# Nanobody design against an Actinomycetes NTP pyrophosphohydrolase

Target sequence: MTYFAYRVVGKTEYNGFDVPQTPQSFADDTEQRLTDPDFLEGDKRFALVVWALPEGVNHVDDVPQDSVAHGNYIQCAGSTRAMTVEIRVTAEDGSYEQYTVARKPVTDPDAWTAITWVGNRMPVQVHPEEVFTGEQAASIFRAYIEDGVIPPRELLRTLDI

Starting nanobody, numbered sequentially along the chain: EVQLLESGGGLVQPGGSLRLSCAASGRTYGIFGMAWFRQAPGKERELVSEIFLIHMIDYADSVKGRFTISRDNSKNTLYLQMNSLKPEDTAVYYCNAKRIGRDGVEDYWGQGTLVTVSS

A model of the two together, with the target as the first chain:
Amino acid sequence: MTYFAYRVVGKTEYNGFDVPQTPQSFADDTEQRLTDPDFLEGDKRFALVVWALPEGVNHVDDVPQDSVAHGNYIQCAGSTRAMTVEIRVTAEDGSYEQYTVARKPVTDPDAWTAITWVGNRMPVQVHPEEVFTGEQAASIFRAYIEDGVIPPRELLRTLDI
Amino acid sequence: EVQLLESGGGLVQPGGSLRLSCAASGRTYGIFGMAWFRQAPGKERELVSEIFLIHMIDYADSVKGRFTISRDNSKNTLYLQMNSLKPEDTAVYYCNAKRIGRDGVEDYWGQGTLVTVSS
């Protein structure tokens, strides 16, 4: 059984929970938050992160200190109207890659747009194909949560971070 | 549960540079934000710069363009590169980490490192 932790980050609000749920129930709750414009409105709350917890662990506070699990996650930033989706993959040896996700292959690698949230003075630069609505992001989060699936390589751009 | 240790403070002339470090240890995997604050004598503690998650960064207006916050991805270490220092930057600089625990947001603070900018 895989347990999930989740954190919401905002300018004035920080929330999270680590409770046992079925993957489907957790994915349903995550979709509701991603698609609720009063929840991820881009000011009070502008990012959501999901971690898969290690086997046998049902709270983030119980993760072993040397676990790489905190380096395996999916996140979004922005608002329900326009957000990024990023995935970090960390191997047992500590090596990692982090990707921004696209809805479809990037057609112009020189075309950039910005995702912002209120109070952010350093906007995130992405390609137009890398901008999601909450509904579009929810399908990516669901596949990650329920099946441990990330998008195919042609929809991933490695971040230098 | 989280221990923060700052270093890199000192005396520097106006126009000079310093690099502050903050090493985080303990229950670091749940940290979702880290920041530098500063407090000058007789003043309130103020935010200098913050980083959320991996790379969502903000700066106070008074330091934008002169200071750069960063983290070491392989270590739990936060940095503040301070360039073009001015006397008004004189303060004790504190590292802050924010974590969400069972009962909400937890704030952790280091003991601070003194930066003095003086001719």

All structures and binding outcomes here are predictions drawn from modelled interfaces, not measurements.

## 1. R99H + R102F

The predicted grip of the R99H + R102F variant on the target loosens sharply. In the parent sequence, both CDR3 arginines form salt bridges with target D61, and R102 also pairs with target D62. The variant has no reliable pose, so its contacts cannot be read, but removing two positive charges from an acidic patch is a plausible cause. Neither replacement is kept.

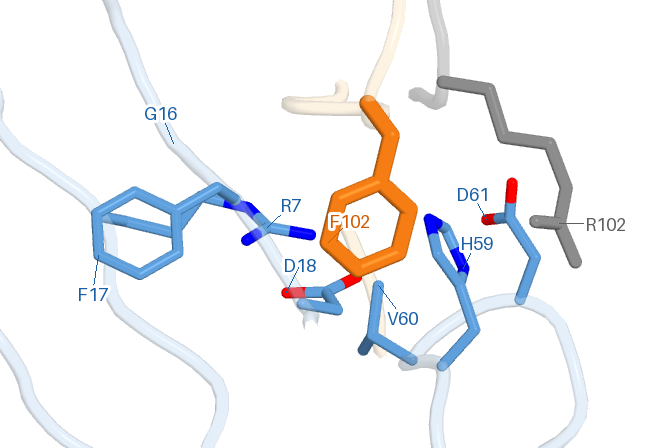
R102F, laid onto the parent's pose, near target H59, V60 and D61, with the old side chain gray, the new one orange and target residues blue. These views use one predicted model apiece and draw its polar contacts as dashes; the discussion ignores those that don't recur across predictions.

## 2. I54N + D58E

The I54N + D58E variant's predicted affinity increases. In CDR2, I54 rests against target I161, whereas the polar N54 hydrogen-bonds to target Y73. D58 only grazes target G119 and R121, and E58 makes no lasting contact. The new hydrogen bond is the likelier contributor, though the replacements are not tested separately. Both enter the parent sequence.

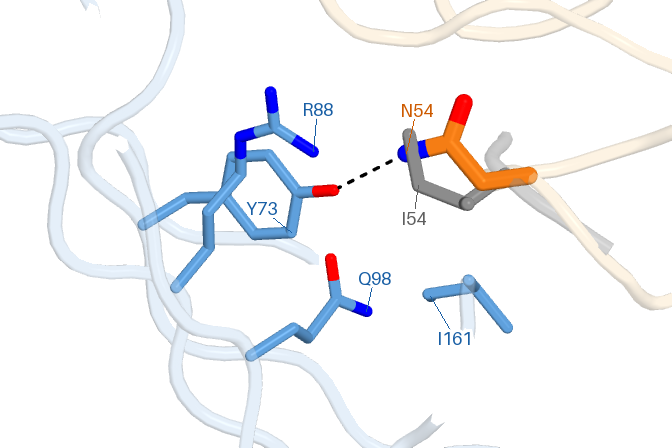
I54N with target Y73, R88, Q98 and I161.

## 3. H55R + M56F

H55R + M56F is predicted to strengthen binding. In CDR2, the hydrogen bond from H55 to target E86 becomes a salt bridge from R55. M56 touches target F46, A47, A77 and W117, while F56 keeps the last two and adds V124. An arginine facing an acid and a ring in a hydrophobic pocket could both help, and both are carried forward.

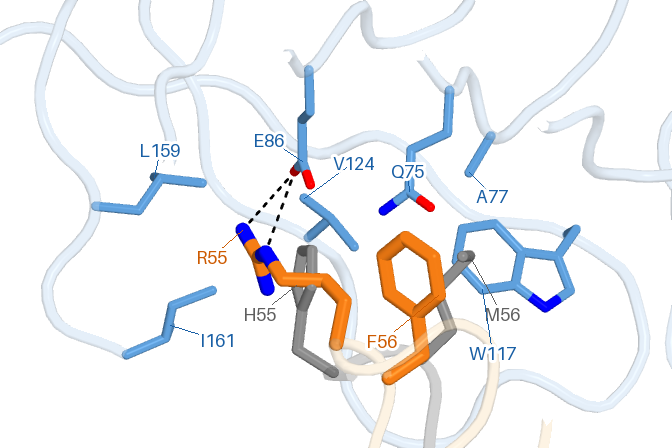
H55R and M56F with target A77, E86, W117 and V124.

## 4. F32E + F56I

The F32E + F56I mutant looks like a large setback for predicted binding. In CDR1, E32 keeps the contact F32 has with target Y14 and adds target R7. I56 holds on to target W117 but loses A77 and V124, suggesting that a smaller, branched side chain underfills the pocket. The parent sequence stays.

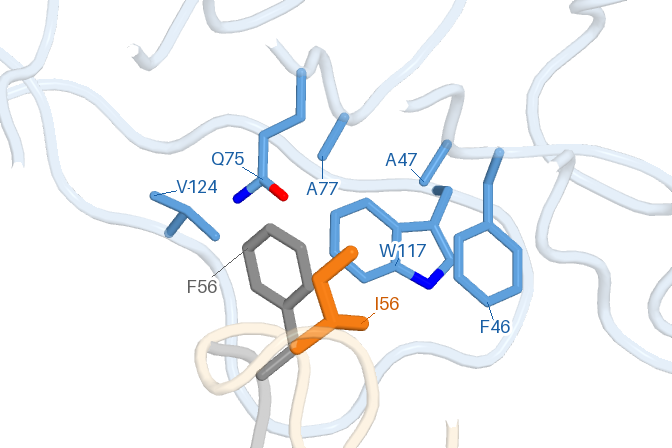
F56I with target A77, W117 and V124.

## 5. Y29W + R55M

For Y29W + R55M, modelled binding is much weaker than that of the parent sequence. Y29 in CDR1 lies against target W51, L53, V60, V63, A69 and H70, of which the bulkier W29 retains only V60, V63 and H70. M55 still touches target E86 but, being neutral, cannot form the salt bridge. Either loss could matter, and the pair is dropped.

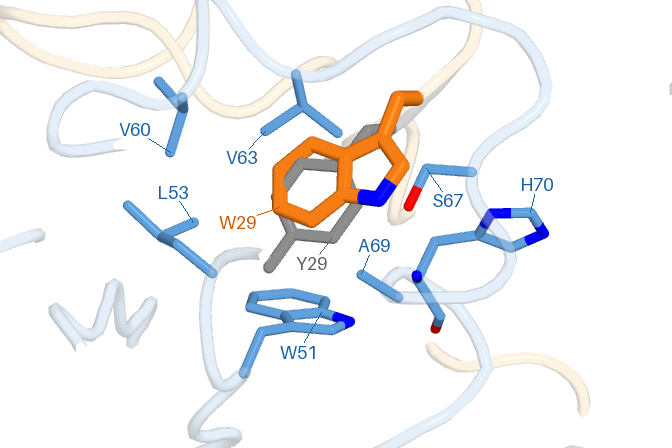
Y29W with target W51, L53, V60, V63, A69 and H70.

## 6. E50R + N54D

Following E50R + N54D, predicted binding is greatly reduced. Binder position 50 in CDR2 has no stable target contact with either side chain. In this comparison N54 only brushes target Y73, R88, Q98 and I161, and D54 brushes Y73 and I161. Binder E58 loses its hold on target R121, but the contacts do not really explain so large a drop. Neither replacement is kept.

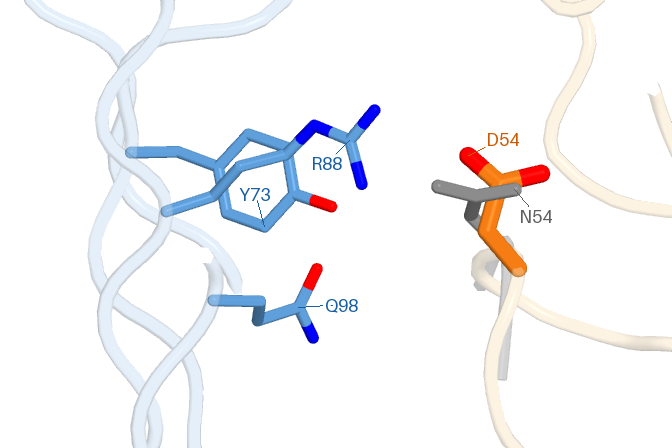
N54D with target Y73, R88 and Q98.

## 7. F32D + F52I + E58D

The modelled grip of the F32D + F52I + E58D variant tightens. D32 trades the contact with target Y14 for H70 and a salt bridge with R7. In CDR2, F52 only skims target F46, whereas I52 settles against V9 and F46. Restoring D58 keeps the hydrogen bond to the backbone of target R121 and adds one to that of M122. Charge pairing and closer packing may both contribute, and all three replacements are adopted.

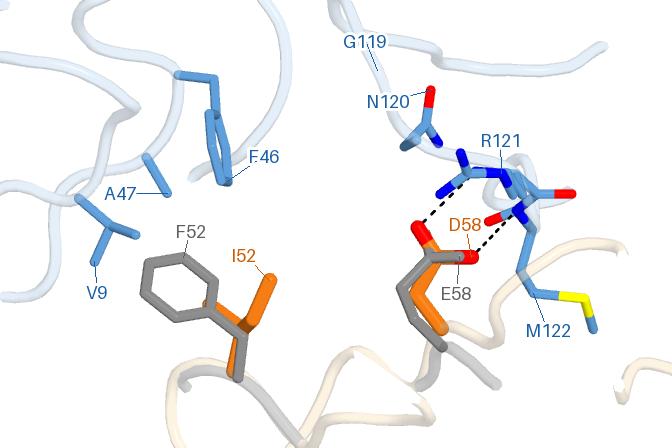
E58D and F52I with target V9, F46, N120, R121 and M122.

## 8. T28S + F56V

The T28S + F56V variant's computed affinity decreases steeply. T28 in CDR1 hydrogen-bonds to target Q65, which S28 hardly reaches. V56 touches target W117 and M122 but gives up A77 and V124, the same residues lost with isoleucine in step 4. This again suggests that the pocket needs a larger side chain, although the serine may share the cost. The parent sequence is unchanged.

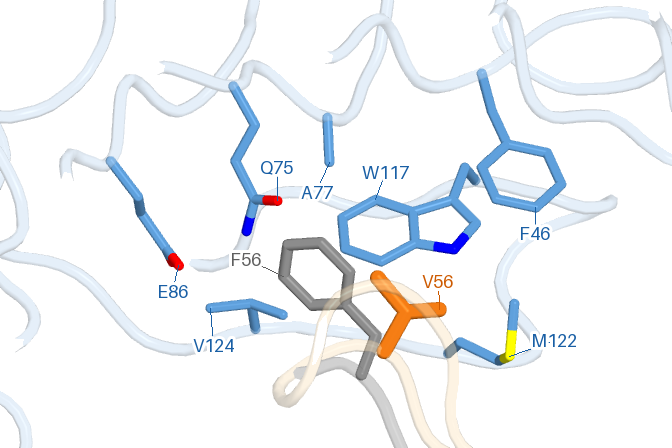
F56V with target A77, W117, M122 and V124.

## 9. Y29T + G30Y

Y29T + G30Y is expected to strengthen binding. The pair shifts the tyrosine one place along CDR1. Where G30 only grazes target H70, Y30 nestles against W51, V60, V63 and H70 and hydrogen-bonds to the H70 backbone. T29 gives up Y29's hydrogen bond to target W51 but makes one to Q65. The ring appears better placed here, even though binder D32 loses its salt bridge. Both replacements join the parent sequence.

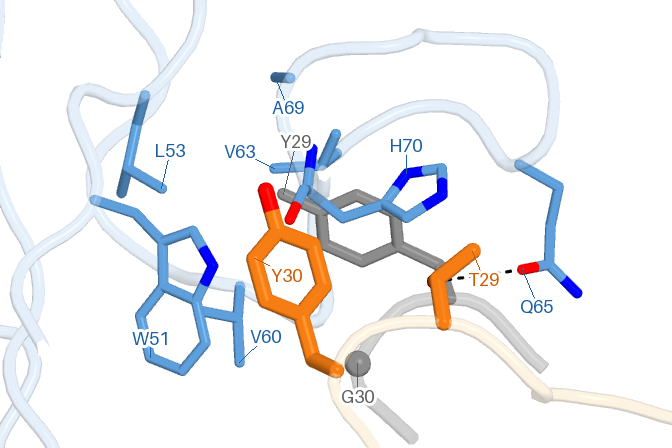
Y29T and G30Y with target W51, V60, V63, Q65 and H70.

## 10. K98S + I100W

In the prediction, the K98S + I100W mutant looks like a setback. In CDR3, the short S98 loses the contact K98 makes with target Y14. I100 lies along target R7, Y14 and N15, with a backbone hydrogen bond to R7, while W100 sits instead by G16, F17, D18 and V60. Binder V105 also leaves target Y14, so the new contacts probably fail to replace those around that ring. The pair is discarded.

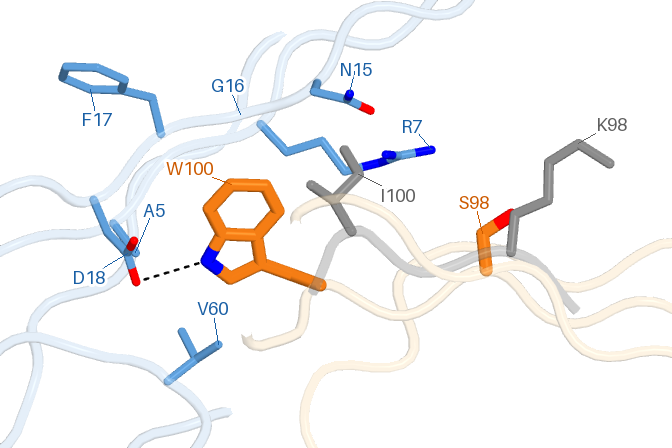
I100W and K98S with target R7, N15, G16, F17, D18 and V60.

## 11. Y30G + G101N

With Y30G + G101N, computed binding is far weaker than that of the parent sequence. Glycine removes the ring that covers target W51, V60, V63 and H70, and binder R27 loses its contacts with target D61. Position 101 in CDR3 makes only glancing contact as either residue. The missing tyrosine is the likelier cause, and neither replacement is kept.

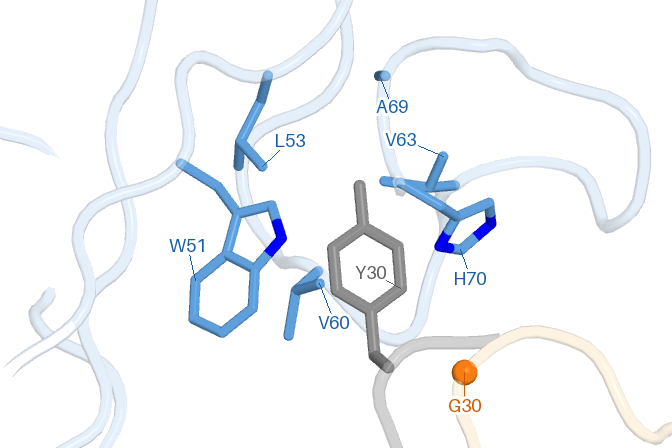
Y30G with target W51, V60, V63 and H70.

## 12. Y30H + G101A

After Y30H + G101A, modelled binding is reduced. H30 still meets target W51, V60 and H70, hydrogen-bonds to H70 and adds R7, but it misses V63. A101 remains at the fringe, near target D61. The drop is milder than in step 11, consistent with a smaller, more polar ring doing part of the tyrosine's job. The parent sequence stands.

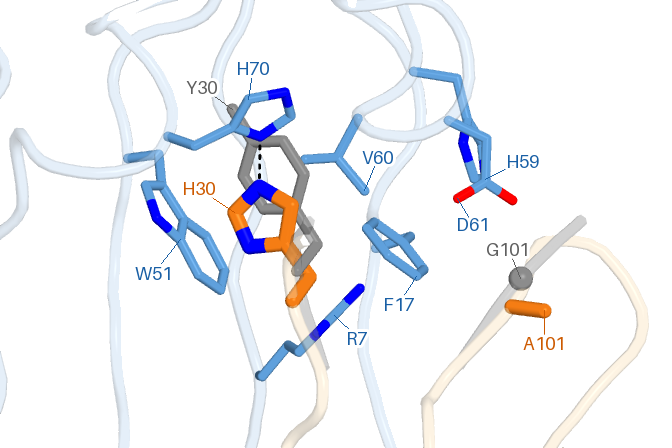
Y30H and G101A with target R7, W51, V60, D61 and H70.

## 13. R27Q + T28L

The predicted grip of the R27Q + T28L variant loosens. R27 in CDR1 hydrogen-bonds to the backbone of target V60, D61 and V63, while T28 now only brushes target Q65. Neither Q27 nor L28 keeps a stable contact. Glutamine probably lacks the reach and hydrogen-bond donors to stand in for arginine. Both replacements are dropped.

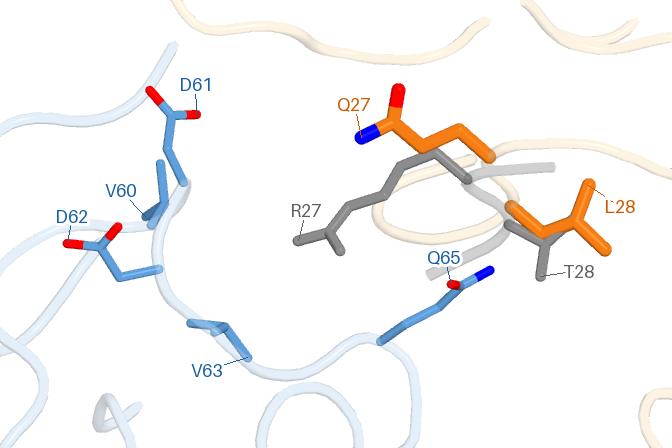
R27Q and T28L with target V60, D61, V63 and Q65.

## 14. Y30R + R55G + R99I

The Y30R + R55G + R99I variant's expected affinity falls sharply. R30 gains a salt bridge with target D61, but abandons the tyrosine's hydrophobic patch and sits near the like charge of target R7. G55 and I99 lose the salt bridges to target E86 and D61, respectively. Any of these could account for the decline, and none is kept.

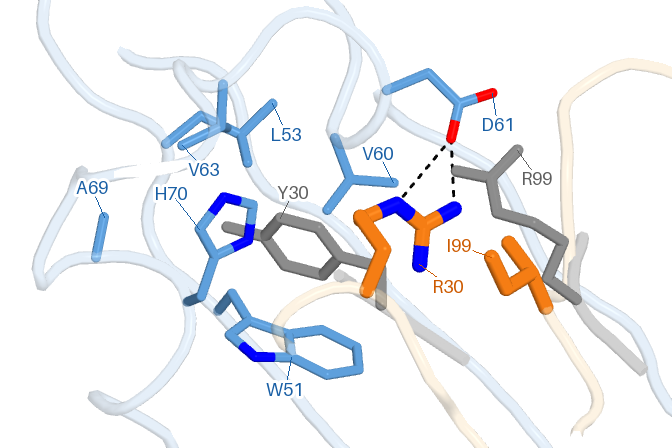
Y30R and R99I with target W51, V60, D61, V63 and H70.

## 15. Y30V + Y59F + R102K

Y30V + Y59F + R102K is predicted to weaken binding greatly. V30 reaches target W51 and V60 but not V63 or H70. F59 in CDR2 touches target M122 just as Y59 does. K102 stays against target H59 but, despite its charge, loses the salt bridge to D62 and the backbone hydrogen bond to D61. Positions 30 and 102 are the likelier causes, and the parent sequence is retained.

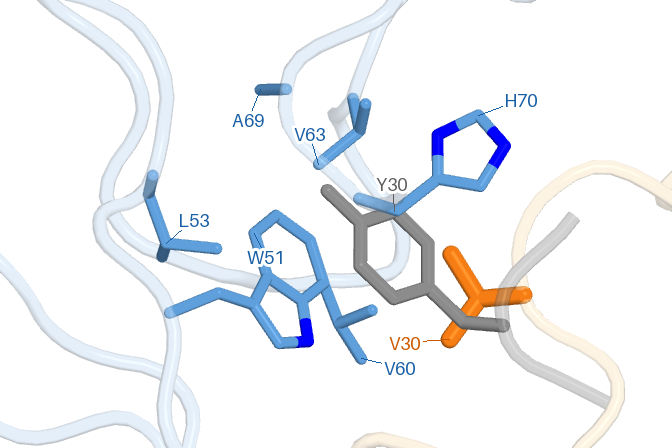
Y30V with target W51, V60, V63 and H70.

## The resulting design

The best design overall comes from step 9. It carries Y29T + G30Y + F32D + F52I + I54N + H55R + M56F and is predicted to bind far better than the start, with a confidently modelled interface.

Final sequence: EVQLLESGGGLVQPGGSLRLSCAASGRTTYIDGMAWFRQAPGKERELVSEIILNRFIDYADSVKGRFTISRDNSKNTLYLQMNSLKPEDTAVYYCNAKRIGRDGVEDYWGQGTLVTVSS

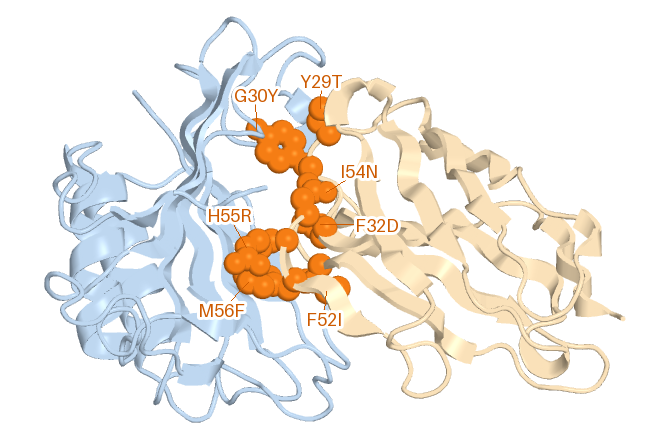
The final complex, with the target pale blue, the binder pale orange and side chains that differ from the start as orange spheres.

## What this target wants

Every step changes several residues, so the role of each is inferred. The predictions favor two aromatic anchors on the binder: tyrosine at 30, against target W51, V60, V63 and H70, and phenylalanine at 56, in the pocket around target A77, W117 and V124.

They also favor arginines at binder positions 27, 99 and 102, around target D61 and D62, and at 55, opposite target E86. Binder I52 meets target V9 and F46, while D32, K98 and I100 gather around target R7 and Y14. Small polar side chains suit binder positions 29 and 58, which hydrogen-bond to target Q65 and the R121 backbone.

The predictions argue against shrinking either anchor, putting a positive charge at 30, adding tryptophan at 29 or 100, or replacing the interface arginines, even with lysine at 102.